Engineer: The target is the bacterial addiction module toxin RelE: MVGAVEYKASVASDLRRLERRAALRVLATIERALGTRGRQGEALGGEFAGLYRLRAGDYRVIYARTDRGYLVLRIAHRGEVYRDAPRRPG

The starting nanobody is: QLQLVESGGGLVQAGGSMRLSCAASRNADIVLMGWHRQAPGKQRELVAKILVDKITYADSVKGRFTISRDNTKNTVYLQMNSLKVEDTAVYYCAAFDLDRPGGYWGQGTQVTVSS

Co-folded model of the target and the binder:
Amino acid sequence: MVGAVEYKASVASDLRRLERRAALRVLATIERALGTRGRQGEALGGEFAGLYRLRAGDYRVIYARTDRGYLVLRIAHRGEVYRDAPRRPG
Amino acid sequence: QLQLVESGGGLVQAGGSMRLSCAASRNADIVLMGWHRQAPGKQRELVAKILVDKITYADSVKGRFTISRDNTKNTVYLQMNSLKVEDTAVYYCAAFDLDRPGGYWGQGTQVTVSS
């Protein structure tokens, strides 16, 4: 059995900022991708392994895998999510 | 913009101990904090991290290093015991912030273990 999809409490505010239809479509995308045998999102690069990004239209969903399944951490517009990290030494 | 400030590095004899600290510049919603290191001529490698509630250690430091976090101060610590010359490196703090989603790095702190 696939694990549960849980939501960090602050994600409620993320969803409330969206138009209702957009919020429902984002939630449906999350459940399809994480709640069944659907494709999981893109893993963030090596130093941030364990975090994932899922595309839902113009929105991005940041989540982590947990012992109980998945934890959705943030839903944000694609323009706000994961810009290049500050320059790394070397 | 989030800034990470490392402290606590320096020179220590093999077998000794050292504690590193890394503080975030503001009260941010940080979901990942951890430590990486880079020795001269080598690739940067994970040392230890806390992701949500899960702690991960590199095999080379298990049993010797302990990572901990004080969420009230957005500060992560690395207690390094039984230090070896091979632990000599620049140690970098890393964090993933959810408020302005993205990864952030500190400037690094030198740890030198002498025999």
């Amino acid at each position: 059995m696939v694990g549960a999809v849980e939501y960090k409490a602050s994600v409620a505010s993320d969803l409330r900022r969206l138009e209702r239809r957009a919020a429902l479509r984002v939630l449906a995308t999350i459940e399809r991708a994480l709640g069944t045998r659907g494709r999981q999102g893109e893993a963030l690069g090596g130093e941030f392994a364990g975090l994932y990004r899922l595309r839902a239209g113009d929105y991005r969903v940041i989540y982590a895998r947990t012992d109980r399944g998945y934890l959705v951490l943030r839903i944000a517009h694609r323009g706000e999510v994961y810009r290049d990290a500050p320059r790394r030494p070397g | 913009q989030l800034q990470l400030v490392e402290s606590g590095g320096g020179l220590v004899q093999a077998g000794g101990s050292m504690r590193l600290s890394c503080a975030a510049s503001r009260n941010a919603d940080i979901v990942l904090m951890g430590w990486h290191r880079q020795a001269p001529g080598k690739q940067r490698e994970l040392v230890a991290k806390i992701l949500v509630d899960k702690i991960t250690y590199a095999d080379s430091v298990k049993g010797r290093f302990t990572i901990s976090r004080d969420n009230t101060k957005n500060t992560v610590y690395l207690q390094m015991n039984s230090l070896k010359v091979e632990d000599t490196a620049v140690y970098y703090c890393a964090a993933f912030d959810l408020d302005r989603p993205g990864g952030y790095w500190g400037q690094g702190t030198q740890v030198t273990v002498s025999s």

Where do they meet?

Analyst: Structures and binding outcomes here are all computed rather than measured. Numbering runs sequentially along each chain. Binder V31, L32, F96 and L98 cover a hydrophobic patch that includes RelE's F48, L51 and L73. CDR3 also follows the target strand carrying R74, while the framework reaches RelE's E47 and C-terminal tail.

Engineer: How does L32F with G103P compare with the start in affinity?

Analyst: It falls far short in the prediction, with no reliable binding mode. In CDR1, L32 rests against target F48 and L51, while CDR3's G103 skims F48 and the tail. A bigger ring or stiffer backbone might not fit, but the effects can't be separated.

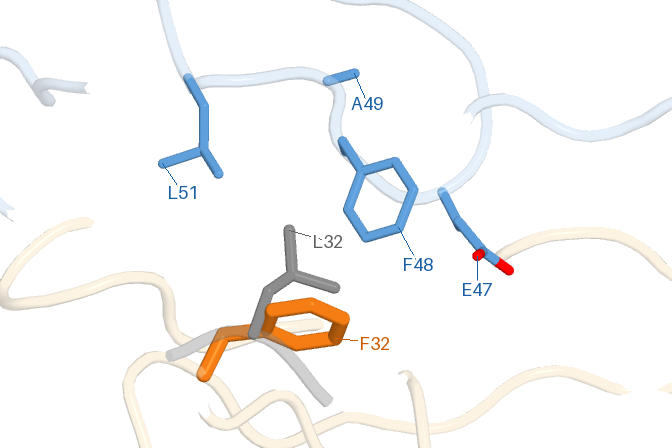
L32F near target E47, F48, A49 and L51, with the old side chain gray, the new one orange and target residues blue. In every panel, a dashed line is a polar contact in that particular model; the description keeps to bonds found in a majority of the models.

Engineer: How does P101I stack up against the parent sequence?

Analyst: Roughly level, as modelled. This CDR3 isoleucine keeps target R74 and V81 and adds I62, but loses the backbone hydrogen bond to Y82. The changes may cancel, and the parent sequence stays.

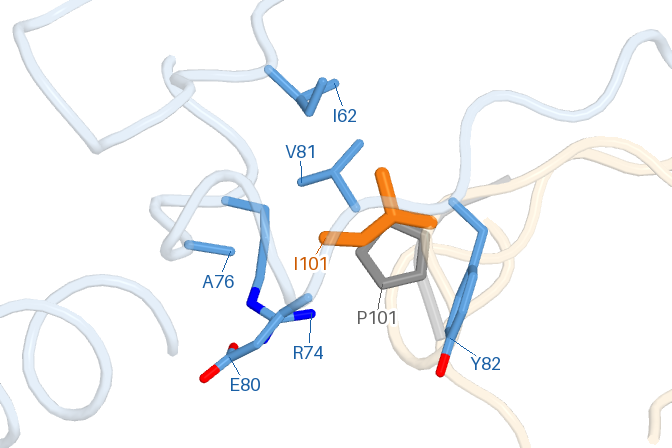
P101I among target I62, R74, V81 and Y82.

Engineer: Is the A94V, F96T and G103N variant worth pursuing?

Analyst: No, predicted binding is far worse, with no convincing complex. F96 normally lies against target L44, F48, L51 and Y82, which threonine probably cannot span. The other two swaps also add bulk near target F48.

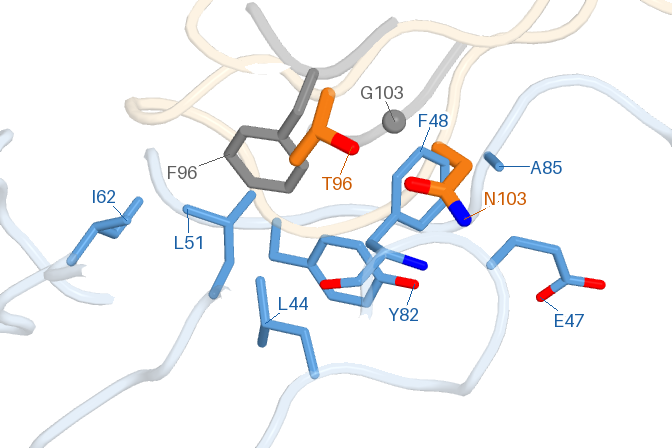
F96T and G103N overlaid on the parent's pose, near target L44, F48, L51 and Y82.

Engineer: Is D29W with Y104R harmful or helpful?

Analyst: Very harmful in the model, which finds no dependable fit. The swaps remove CDR1's salt bridge to target K8 and the CDR3 ring resting on target P86. Either loss could matter.

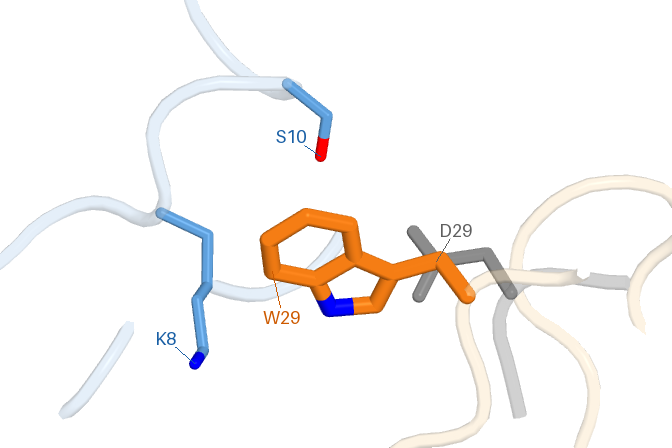
D29W beside target K8 and S10.

Engineer: Does the nanobody bind better with D29W and G103W?

Analyst: No, it is expected to bind far worse, and its placement is uncertain. The acidic partner of target K8 goes again, and the largest side chain replaces a glycine beside target F48.

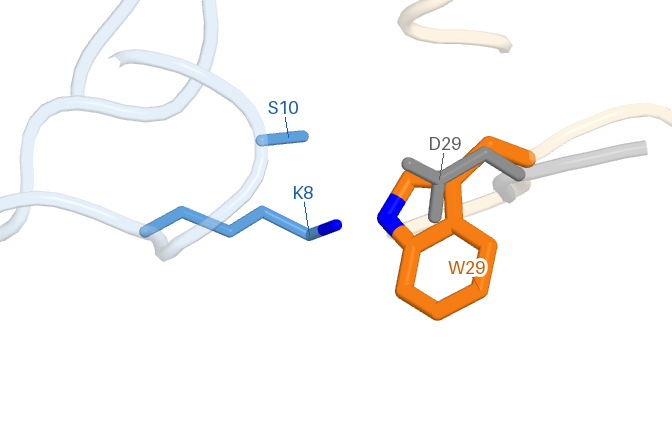
D29W overlaid on the parent's pose, beside target K8 and S10.

Engineer: How does F96L alone compare with the parent sequence?

Analyst: Its predicted binding falls far short, with no credible arrangement. Leucine is still hydrophobic, so the patch around target F48 seems to need the reach and flat face of an aromatic ring.

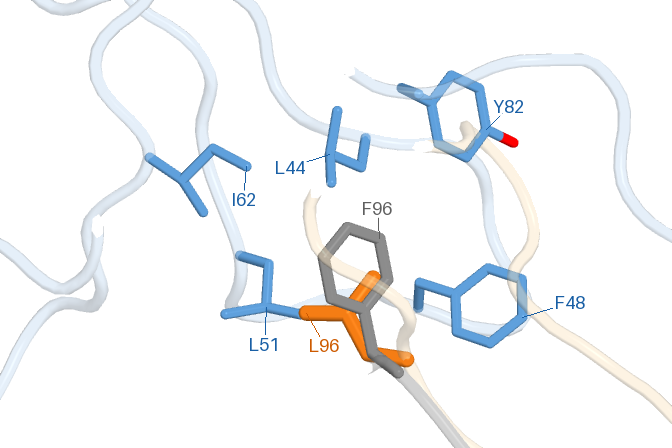
F96L overlaid on the parent's pose, among target L44, F48, L51, I62 and Y82.

Engineer: How does V52L with G102R stack up?

Analyst: Ahead in the prediction, so it becomes the parent sequence. In CDR2, leucine settles against target L71, which valine only grazed. In CDR3, arginine lies along target Y82, despite the positive R87 nearby. Both add packing, apparently outweighing binder F96's lost contact with Y82 and W105's with target R88.

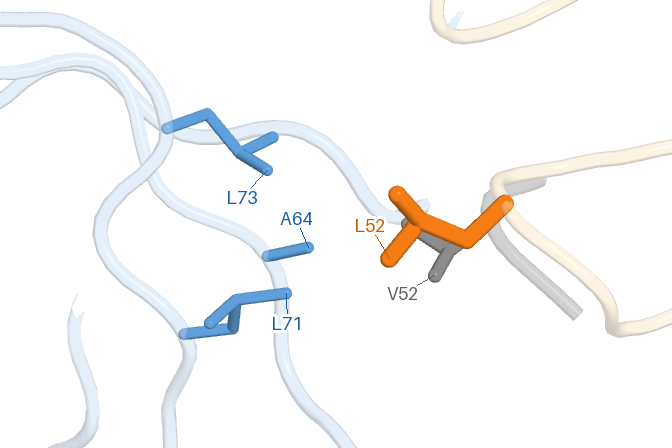
V52L near target A64, L71 and L73.

Engineer: Is A28G with V31P and P101I worth pursuing?

Analyst: No, modelled binding is worse. Proline at 31 keeps target L73 but loses L51, and binder L98 leaves target K8. Position 28 has no steady contact either way and 101 keeps its partners, so thinner CDR1 packing is a plausible cause.

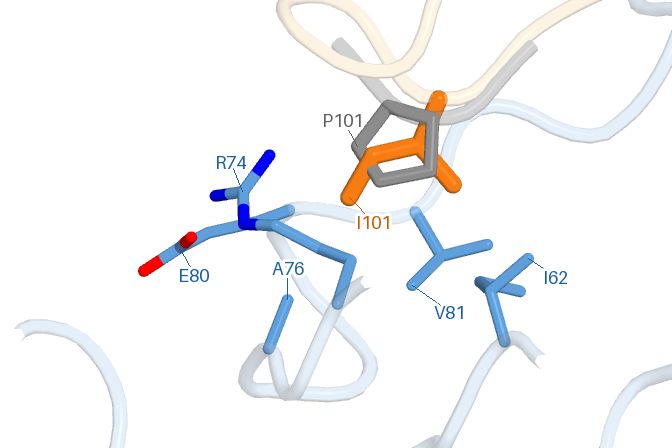
P101I among target I62, R74 and V81.

Engineer: Do F96L and P101G together harm or help?

Analyst: They badly harm the predicted complex, leaving no trustworthy pose. F96L is already damaging alone, and glycine also removes the proline ring lying against target I62, R74 and V81.

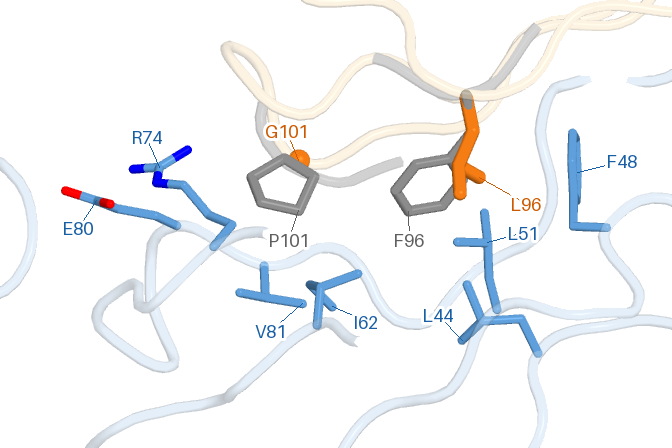
P101G and F96L overlaid on the parent's pose, near target F48, I62, R74 and V81.

Engineer: Is binding better with P101M?

Analyst: Yes, it is predicted to be better, and the swap carries forward. Methionine keeps target I62, R74 and V81 and extends to R60 and A76. Since isoleucine gave no gain, length and flexibility probably matter more than hydrophobicity alone. Elsewhere, binder R44 gains a salt bridge to target E47 and a hydrogen bond to the P89 backbone.

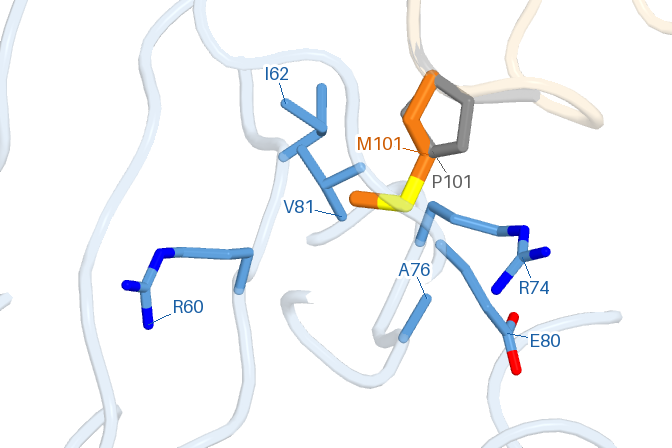
P101M among target R60, I62, R74, A76 and V81.

Engineer: How does F96Y compare in affinity?

Analyst: It outperforms the parent sequence in the model and replaces it. Tyrosine keeps the ring against target L44, F48, L51 and I62, and binder M101 now reaches target I75. The contacts show no specific role for the hydroxyl.

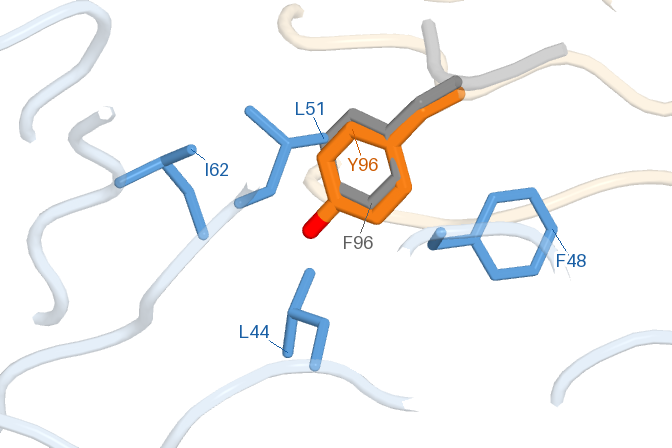
F96Y among target L44, F48, L51 and I62.

Engineer: Where does the L32I, R102F and G103I variant stand?

Analyst: Far behind, as computed, with no settled placement. Phenylalanine cannot reproduce R102's hydrogen bond to the target D84 backbone, and both isoleucines put branching close to the main chain near target F48. Any of these could contribute.

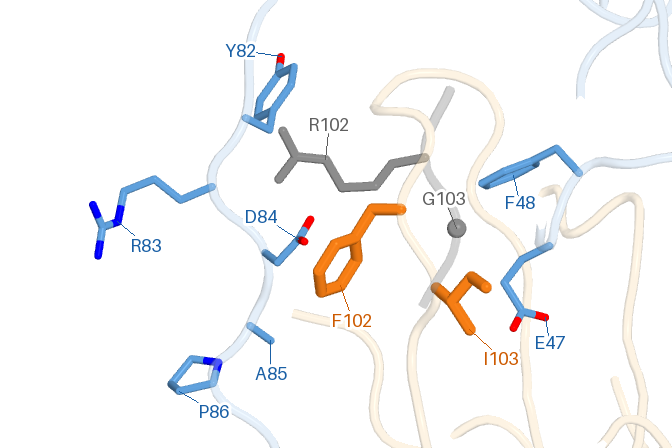
R102F and G103I near target F48, Y82, D84 and P86.

Engineer: Is D29M with L51G and G103A worth pursuing?

Analyst: No, expected binding is far worse, and no clear complex emerges. The variant gives up the salt bridge to target K8, strips the CDR2 leucine that covers target G50 and L51, and adds a methyl group at 103.

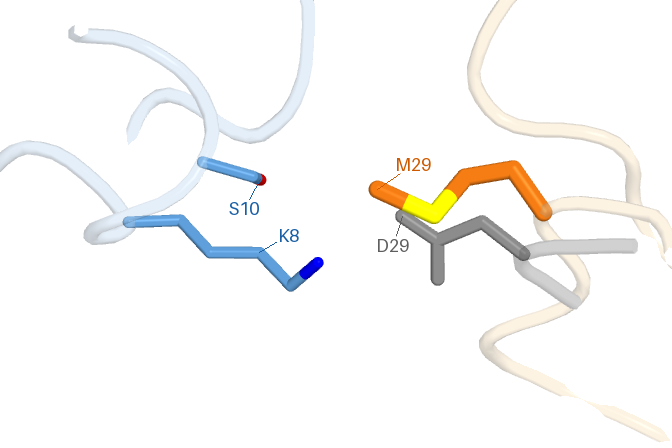
D29M overlaid on the parent's pose, beside target K8 and S10.

Engineer: Are D53G, Y96F and L98A together harmful or helpful?

Analyst: Helpful in the prediction, and all three enter the parent sequence. Position 53 makes no steady contact, and 96 keeps its partners. Alanine at 98 gives up packing against target I62, L73 and R74, plus a backbone hydrogen bond, while binder D99 gains a salt bridge to R74. That pairing may compensate, but no single swap can be credited.

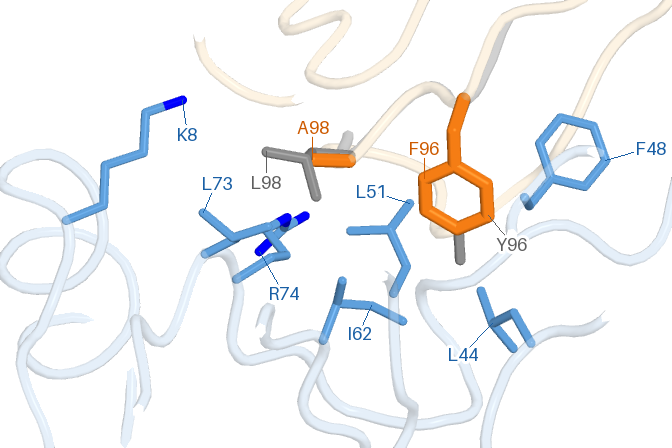
Y96F and L98A near target F48, I62, L73 and R74.

Engineer: Does Y104R improve binding?

Analyst: No, modelled binding is worse. Tyrosine rests on target P86, whereas arginine only brushes F48, and binder R44 loses its hold on target R88 and P89. Aromatic rings pair well with proline, so this one may help steady the tail.

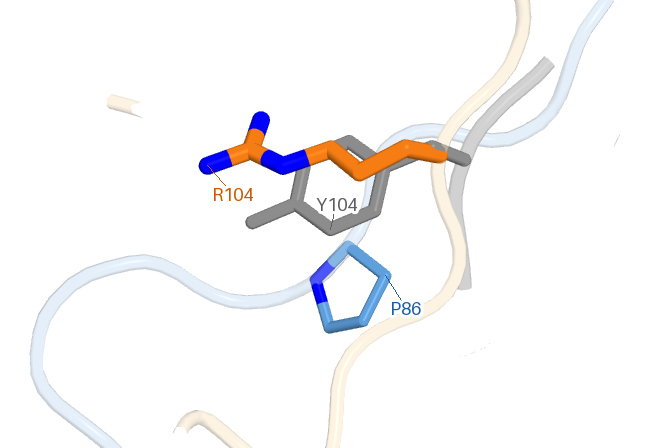
Y104R beside target P86.

Engineer: How does V31D with R100M and R102F compare with the parent sequence?

Analyst: It is predicted to fall far short, without a reliable pose. Aspartate brings a charge to where valine meets target L51 and L73, and phenylalanine lacks R102's hydrogen-bond donors for the target backbone at Y82 and D84. R100 makes only glancing contact, so it seems a less likely cause.

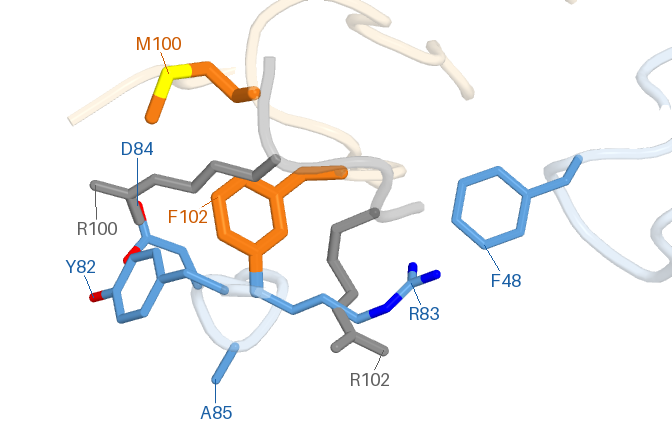
R102F and R100M near target Y82, R83 and D84.

Engineer: How does G103A alone stack up?

Analyst: Far behind in computed binding. Alanine presses on target F48, which glycine only skims, but binder D99 loses its salt bridge, and R44 and R102 lose hydrogen bonds to target P89 and Y82. Even a methyl group seems to disturb the loop's fit, consistent with every other variant that replaces this glycine.

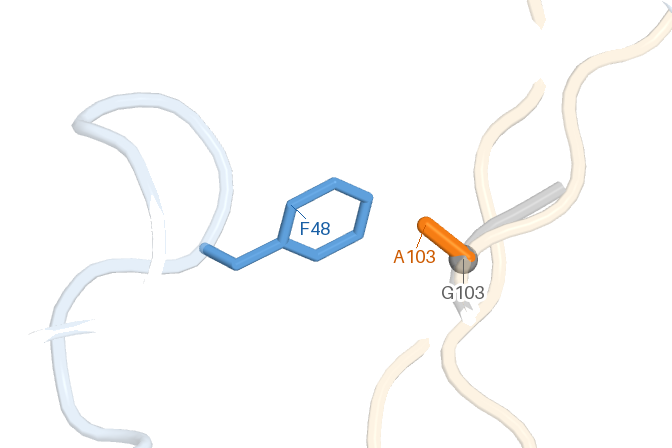
G103A beside target F48.

Engineer: Which design comes out best overall?

Analyst: The one carrying V52L, D53G, L98A, P101M and G102R. It has a confidently modelled interface and is predicted to bind far better than the start: QLQLVESGGGLVQAGGSMRLSCAASRNADIVLMGWHRQAPGKQRELVAKILLGKITYADSVKGRFTISRDNTKNTVYLQMNSLKVEDTAVYYCAAFDADRMRGYWGQGTQVTVSS

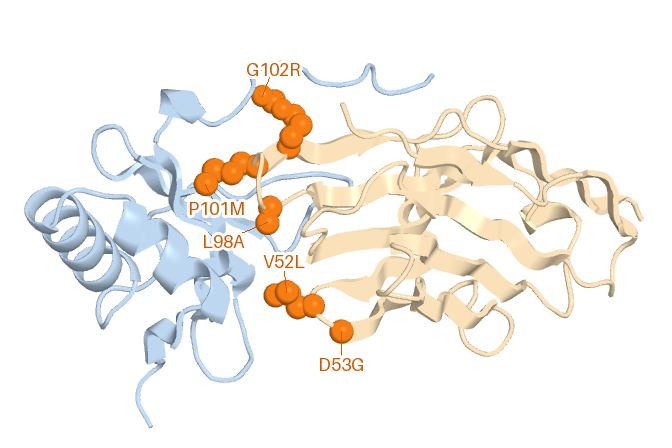
The final complex, with RelE pale blue, the nanobody pale orange and side chains that differ from the start as orange spheres.

Engineer: What does this target want from a binder?

Analyst: Single swaps give the clearest guidance. The predictions favor an aromatic ring at binder 96 against RelE's F48 patch, a long, flexible methionine at 101 across its strands, glycine at 103, and tyrosine at 104 against its P86.

Combined swaps suggest, less firmly, aliphatic side chains at binder 31, 32, 51 and 52, and arginine at 102 to hydrogen-bond with the tail's backbone. The favored design also pairs D29 and D99 with target K8 and R74. The predictions argue against any side chain at 103, losing the rings at 96 or 104, or placing charge against the hydrophobic patch.